# Mutations in a minibinder for NADH dehydrogenase assembly factor 3

The target was NADH dehydrogenase [ubiquinone] 1 alpha subcomplex assembly factor 3 from Mesangiospermae.

Target sequence: MAVRQRTVALPNLIRSLRKECPKPASQAALPSLRRAFSLYDQINLIDNVPEDQLRFQRYTETGFTVNGVDYEGSLLCVGNLLMSWAPKKFPQITPDSLSIFRTVRPIPEILILGCGRHIEPVGPELRRFVRSTGMKLEVLDSRNATSTYNILNEEGRIVAAALLPYGISS

Starting binder sequence: SDAKEEAVVASVLRKNIPFWQELLKDVSGLPVSIFEPAKDSDGTPYAIEFVFIKGVLQSLSIEELQ

Structure prediction before any mutation:
């Protein structure tokens, strides 16, 4: 596939929506975050396959296919929330690159770290950070990381994945 | 139509923006995208990309599928 994932911009609409999208002035959002994640958990327990349950279908040298959509670059999954992730190579994976895990609730049981083509040794600073969140750390190459995420997520566990594309070698 | 896409985007934002802002407020100053899955009328999957810096929505785009 030459180019599948493209940004379709509606510049005037985007600017209008951005300006009209209010920030909550009072940020009592922590209870809201909890309720939203709890609702996602309840939806995941319904007999029907949830529309927002993520599954990694393919990996490439530069990205991933998730639920039929191709993404380029590194990805961060927290449960069934899919995000871009800034690290492009293993040395760029720092506690700051995982800072979202200071705020996410509920805390996932396990963080699956996809190091790219090969497993990489995780230094003490990053291990200490992950331990401080309460998550177990599983370090894998990104091929095995995607399949492991799929298995655990489909079992109904609350898991996270931080994934470099498979073509990345430190 | 564009009106339907705008309504979907507005609904997603109203439902999620307090979560996303709180979730992302302490992350680095680099852009972070949240990808919201969606399907068109034919059932073809696509994603809506919402771009944040420090919990503040900067832009959004709708992925065009072929």
């Amino acid at each position: 596939m030459a180019v599948r994932q493209r940004t379709v911009a509606l510049p005037n609409l985007i600017r209008s929506l951005r300006k009209e999208c209010p920030k909550p002035a009072s940020q009592a959002a922590l209870p809201s975050l909890r309720r939203a994640f709890s609702l996602y958990d309840q939806i995941n327990l319904i007999d029907n396959v949830p529309e927002d349950q993520l599954r990694f279908q393919r990996y490439t040298e530069t990205g991933f296919t998730v639920n039929g959509v191709d993404y380029e670059g590194s990805l961060l999954c927290v449960g069934n929330l899919l995000m871009s992730w800034a690290p492009k190579k293993f040395p760029q994976i720092t506690p700051d690159s995982l800072s979202i895990f200071r705020t996410v609730r509920p805390i996932p049981e396990i963080l699956i770290l996809g190091c790219g083509r090969h497993i990489e040794p995780v230094g003490p600073e990053l291990r200490r950070f992950v331990r401080s969140t309460g998550m177990k750390l599983e370090v894998l190459d990104s091929r095995n990381a995607t399949s492991t995420y799929n298995i655990l997520n489909e079992e109904g566990r609350i898991v996270a994945a931080a994934l470099l594309p498979y073509g990345i070698s430190s | 139509s564009d009106a339907k896409e705008e309504a979907v985007v507005a609904s997603v934002l109203r439902k999620n923006i307090p979560f996303w802002q709180e979730l992302l407020k302490d992350v680095s100053g680099l852009p972070v995208s949240i990808f919201e899955p969606a399907k068109d009328s034919d059932g073809t999957p696509y994603a809506i990309e919402f771009v944040f810096i420090k919990g503040v929505l900067q832009s959004l785009s709708i992925e065009e599928l072929q």

All structures and binding outcomes reported here were computed, not measured.

## 1. P37D and V56M

Binder Pro37, in the first strand, and Val56, in the third, had no stable target contacts. Of the P37D/V56M variant and the starting design, which served as the initial reference, the better predicted binder was by far the reference. The variant could not be placed reliably on the target. The contacts did not explain this, and neither mutation could be blamed alone.

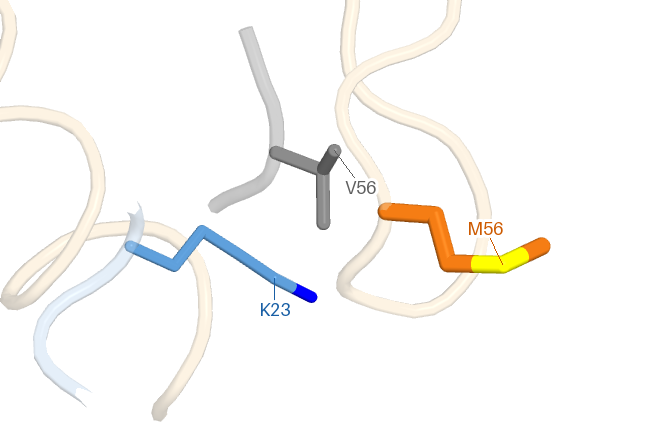
V56M is shown with target Lys23, with the old side chain in gray, the new one in orange and the target in blue. Each close-up shows one of several predicted models, with close polar atoms joined by dashes; a bond that most other predictions lack is treated as absent in the text.

## 2. E6S

Glu6, in the binder's helix, only grazed target Leu13. E6S was predicted to be a probable wash, and the reference was kept. The pose shifted, and Ser6 made no lasting contact, suggesting that the glutamate had contributed little.

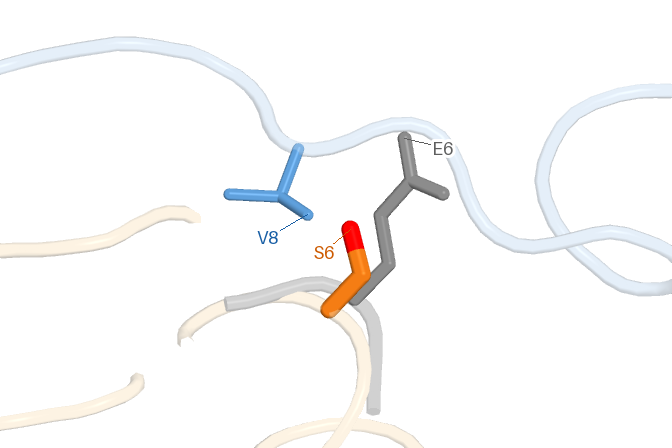
E6S is shown with target Val8.

## 3. V9T and E64Y

Binder Val9, in the helix, had no consistent partner, while third-strand Glu64 lightly touched target Arg4 and Arg6. Under V9T and E64Y, the interface was predicted to become much weaker. No dependable pose emerged. Removing a negative charge near the arginines or making the helix more polar may have mattered, but the effects could not be separated.

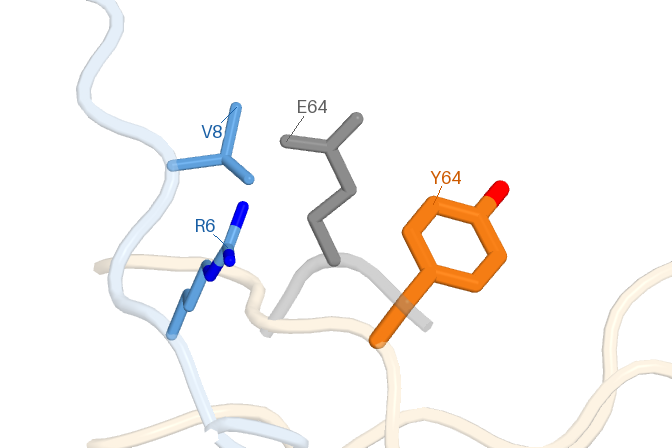
E64Y is shown with target Arg6 and Val8.

## 4. E63A

Glu63, in the binder's third strand, rested against target Gln5. With E63A, binding was expected to fall far below that of the reference. The variant had no well-defined position on the target. Alanine may have been too short to preserve the packing, although the lost charge could also have contributed.

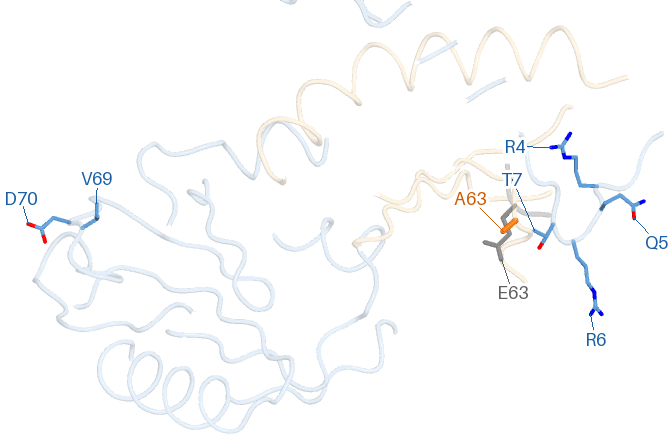
E63A is shown with target Arg4, Gln5, Arg6, Thr7, Val69 and Asp70.

## 5. E6D

E6D shortened binder Glu6, which brushed target Leu13, while keeping its charge. Of the two designs, the variant was the better predicted binder, and it became the reference.

In a shifted pose, Asp6 formed a salt bridge with target Arg6. Binder Asp2 gained a salt bridge with target Arg4 and packing against Arg6, and binder Leu65 met target Val3. Since serine had changed little and glutamate carried the same charge, the benefit probably came from a carboxylate held closer to the helix.

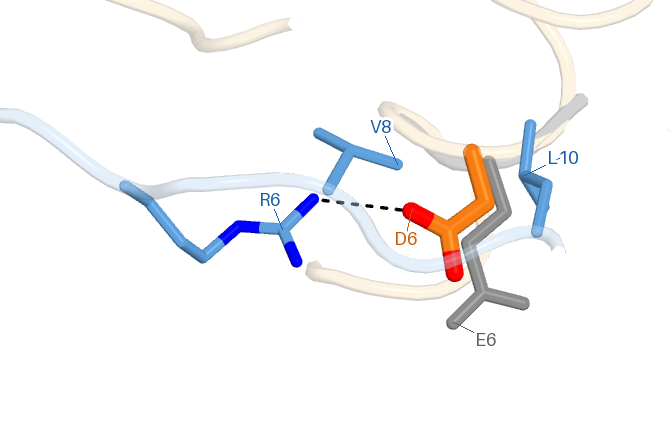
E6D is shown with target Arg6, Val8 and Leu10.

## 6. K15W and I17L

In the binder's helix, Lys15 made marginal contact with target Asn44, and Ile17 had no steady partner in the current pose. Together, K15W and I17L were predicted to be a probable improvement, and both were carried forward.

Trp15 packed against target Pro24 and Phe37, whereas binder Leu17 just reached target Leu17. Binder Phe19 and Leu23 also gained contact with target Pro31. A broad indole ring suits proline and aromatic surfaces, but this trial did not isolate either mutation.

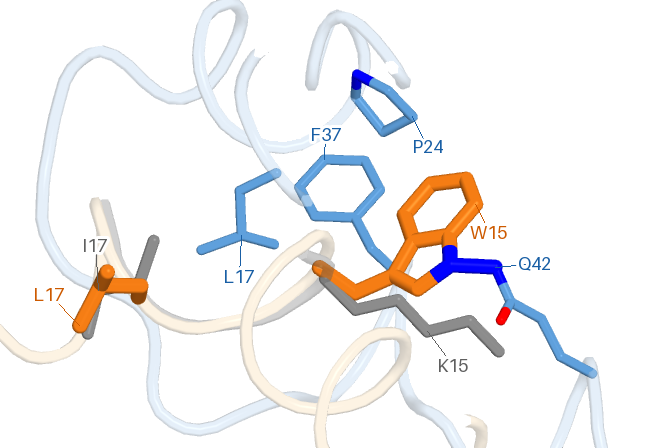
K15W and I17L are shown with target Leu17, Pro24, Phe37 and Gln42.

## 7. W15M

W15M replaced the binder ring lying against target Pro24 and Phe37 with a flexible nonpolar chain. Under this mutation, the modelled interface became much weaker, so Trp15 was retained.

Met15 held no stable contact, and the pose moved. Binder Val12 and Leu23 reached target Leu17 and Thr103, respectively, but binder Asp2 and Glu5 lost their salt bridges with target Arg4. Hydrophobicity alone appeared insufficient at position 15, where the large ring may have helped to orient the helix.

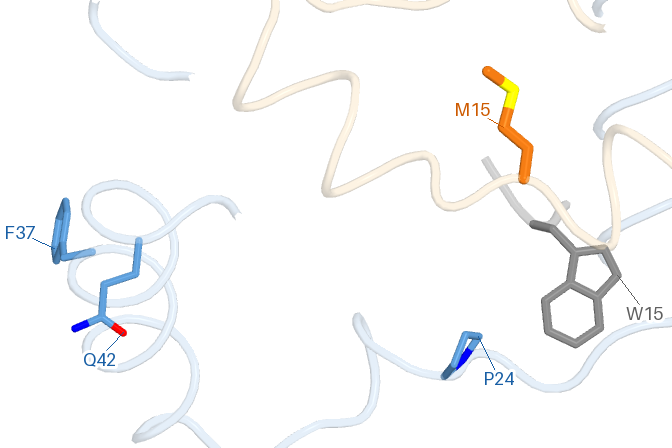
W15M is shown with target Pro24, Phe37 and Gln42.

## 8. Q66W

Gln66, the binder's last residue, shared a backbone hydrogen bond with target Ala2. With Q66W, binding was expected to decrease sharply relative to the reference.

Trp66 kept that bond and packed against target Ala2 and Arg4, and the shifted pose added contacts with target Leu17, Pro50 and Leu81. However, binder Asp2 lost its salt bridges with target Arg4 and Arg6. The bulky ring may have gained local packing at the expense of more valuable charge pairing.

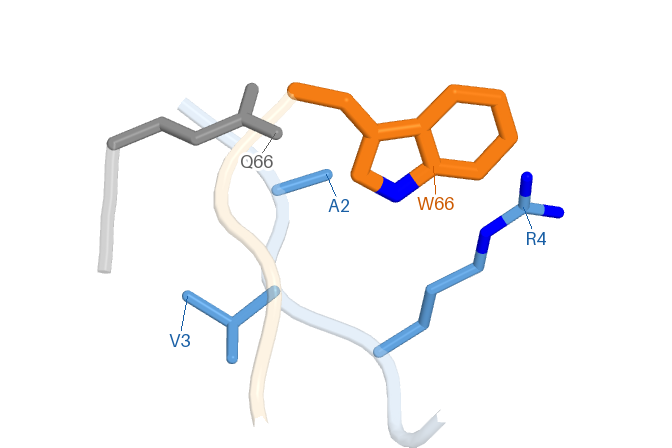
Q66W is shown with target Ala2, Val3 and Arg4.

## 9. I34W and L60Y

Binder Ile34, in the first strand, lay against target Leu81 and Met83, and third-strand Leu60 against target Val8. Between the reference and the I34W/L60Y variant, the predictions strongly favored the reference.

The variant adopted a different pose, in which Trp34 had no regular partner and Tyr60 only skimmed target Arg6. One or both aromatic rings may have been too large for sites that had accommodated aliphatic side chains.

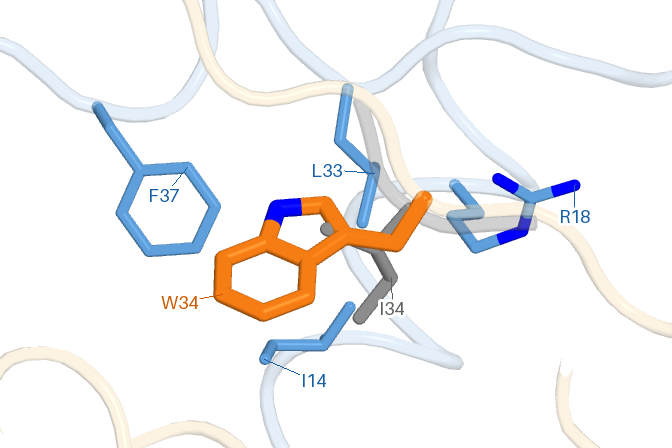
I34W is shown with target Ile14, Arg18, Leu33 and Phe37.

## 10. I34V

I34V removed one carbon from the binder side chain that contacted target Leu81 and Met83. The prediction was a probable impairment, and a large one. No reliable pose was found. Because valine is also branched and well suited to strands, the likely cause was reduced reach toward this hydrophobic patch.

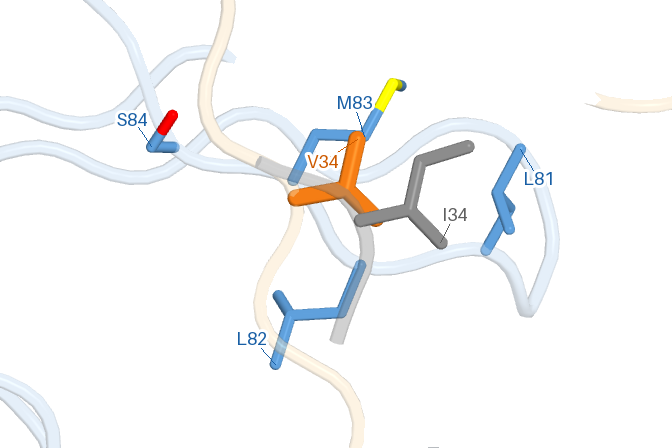
I34V is shown with target Leu81, Leu82, Met83 and Ser84.

## 11. L57F

Leu57, in the binder's third strand, sat against Leu10 in a target helix. Under L57F, the interface was predicted to weaken greatly. The variant could not be positioned with confidence. Phenylalanine preserved the nonpolar character, so its larger, flatter shape was a plausible source of the loss.

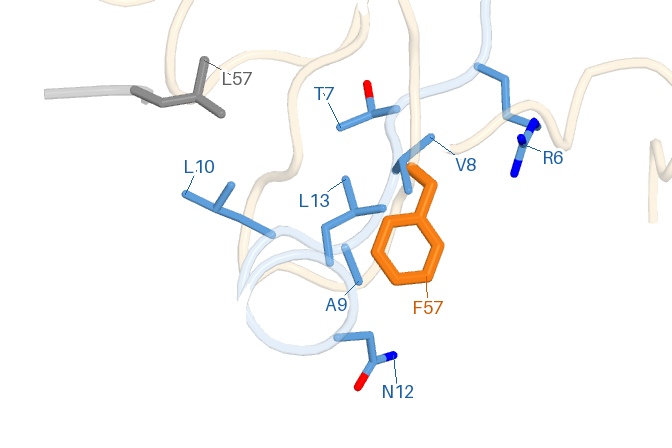
L57F is shown with target residues including Val8, Ala9, Leu10 and Leu13.

## 12. P37R

Binder Pro37, in the first strand, still lacked a stable target contact. With P37R, binding was expected to increase, and the variant became the reference.

Arg37 hydrogen-bonded to the backbone of target Asn67 and packed against Asn67 and Val69. As the pose shifted, binder Leu60 gained backbone pairing with target Val8, and binder Leu65 reached target Val69. Binder Pro45 left target Gly68, and binder Glu64 lost its backbone bond and salt bridge with target Arg4. Arginine's length and hydrogen-bond donors probably suited the Asn67 loop. The aspartate in trial 1 offered neither, although it had been tested alongside V56M.

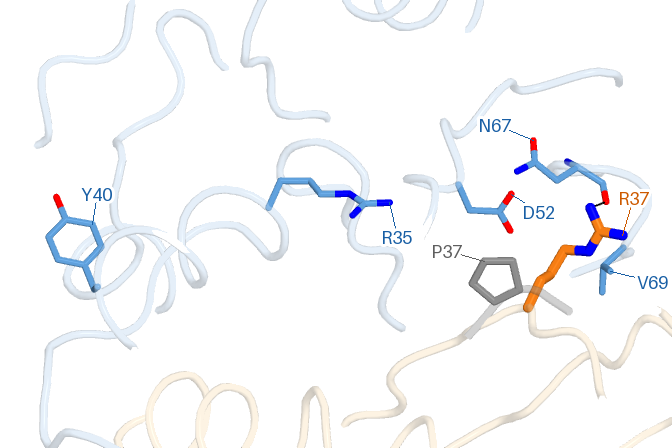
P37R is shown with target Arg35, Tyr40, Asp52, Asn67 and Val69.

## 13. L30M and S61R

Binder Leu30, in a loop, grazed target Ala86, while third-strand Ser61 hydrogen-bonded to and rested against target Gln5. Of the reference and the L30M/S61R variant, neither was the better predicted binder, and the reference stood.

Met30 had no persistent contact, and Arg61 only brushed target Gln5 and Arg6. The serine's hydrogen bond thus seemed dispensable, unless the two mutations had offsetting effects.

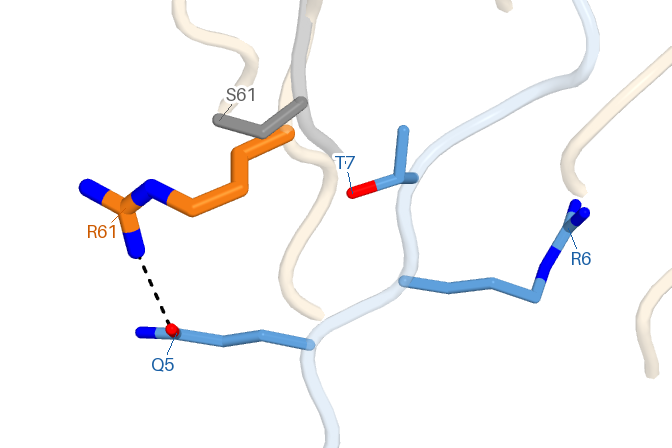
S61R is shown with target Gln5, Arg6 and Thr7.

## 14. Q66M

The binder's terminal Gln66 now lay against target Met1. Q66M was predicted to make little difference and was not adopted. Met66 kept the same contact. Its similarity in size to glutamine may explain why it was tolerated when tryptophan, on an earlier reference, was not.

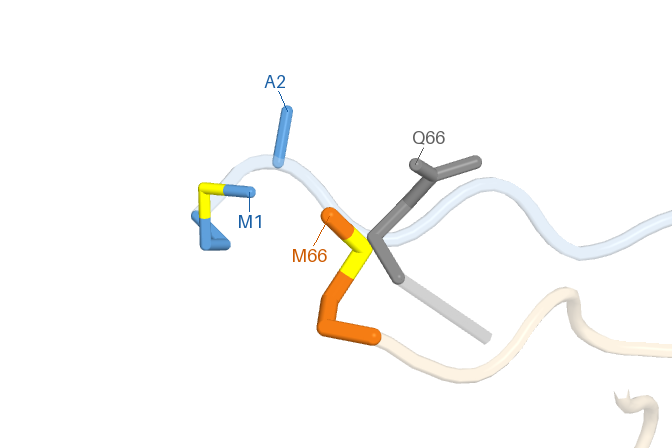
Q66M is shown with target Met1 and Ala2.

## 15. D6Q and L60E

Binder Asp6, in the helix, formed a salt bridge with target Arg6, and third-strand Leu60 engaged target Val8 through packing and backbone hydrogen bonding. Under D6Q and L60E, the computed interface became far weaker.

No credible pose remained. Glutamine removed the charge needed for the salt bridge, while glutamate introduced one at a nonpolar contact. Either or both could have caused the decline.

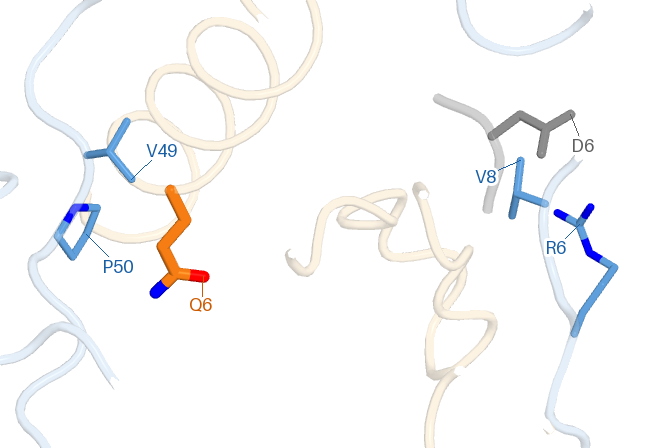
D6Q is shown with target Arg6, Val8, Val49 and Pro50.

## 16. F19G

Phe19, in the binder's helix, made only slight contact with target Pro31. With F19G, binding was expected to drop far below that of the reference.

Gly19 had no stable partner, and the pose shifted. Binder Trp15 reached target Leu81, but binder Asp2 lost interactions with target Arg4 and Arg6, and binder Lys4 approached the like-charged Arg6. The small direct contact hardly explained the loss, so glycine may instead have destabilized the helix or its packing within the binder.

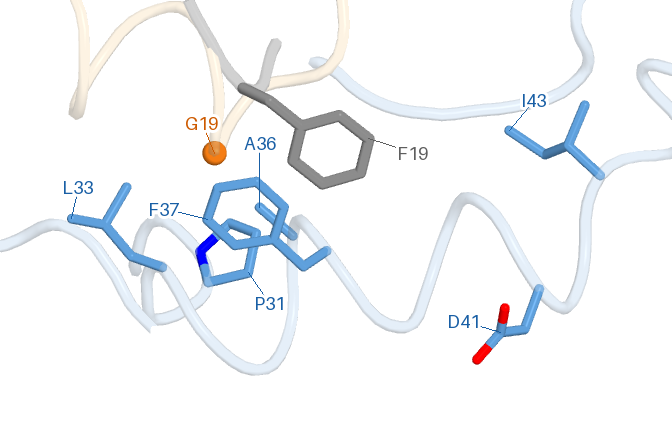
F19G is shown with target Pro31, Leu33, Ala36, Phe37, Asp41 and Ile43.

## Final design and target preferences

The best design came from trial 12 and carried E6D, K15W, I17L and P37R. It had a confidently modelled interface and was predicted to bind far better than the starting design.

Final sequence: SDAKEDAVVASVLRWNLPFWQELLKDVSGLPVSIFERAKDSDGTPYAIEFVFIKGVLQSLSIEELQ

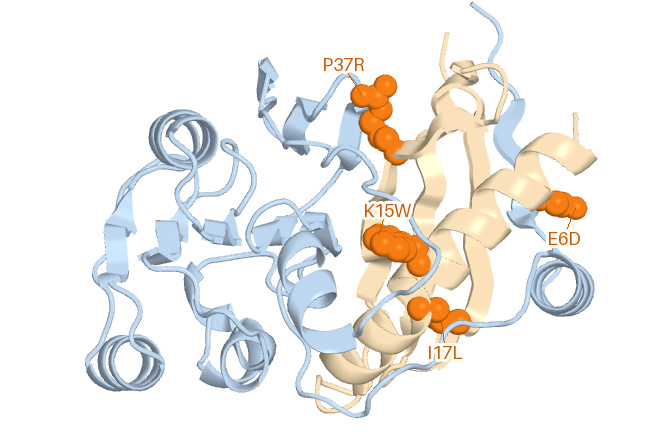
The final complex is shown with the target in pale blue, the binder in pale orange and the side chains that differ from the start as orange spheres.

The predictions favored an acidic start to the binder's helix, with Asp2, Glu5 and Asp6 facing the basic patch of target Arg4 and Arg6. At position 6, aspartate was preferred to glutamate or serine. Further along, they favored tryptophan at 15, which finally lay against target Ile43, and retaining Phe19.

In the first strand, the preferred residues were isoleucine at 34, against target Leu81 and Met83, and a long hydrogen-bond donor, arginine, at 37. In the third, they were leucines at 57 and 60, against target Leu10 and Val8, and glutamate at 63, beside target Val3 and Gln5. Binder Ser33, Phe35 and Ile62 paired with the target backbone, and binder Leu23 and Val27 covered target Ile100, but these positions were not varied.

The predictions argued against shrinking binder positions 15, 19, 34 or 63 and against bulky aromatics at 57 or 66. Tyrosine and glutamate at 60 also fared poorly, although both were tested only in double mutants. New packing elsewhere did not rescue variants that lost salt bridges between the helix and the target's N-terminal arginines.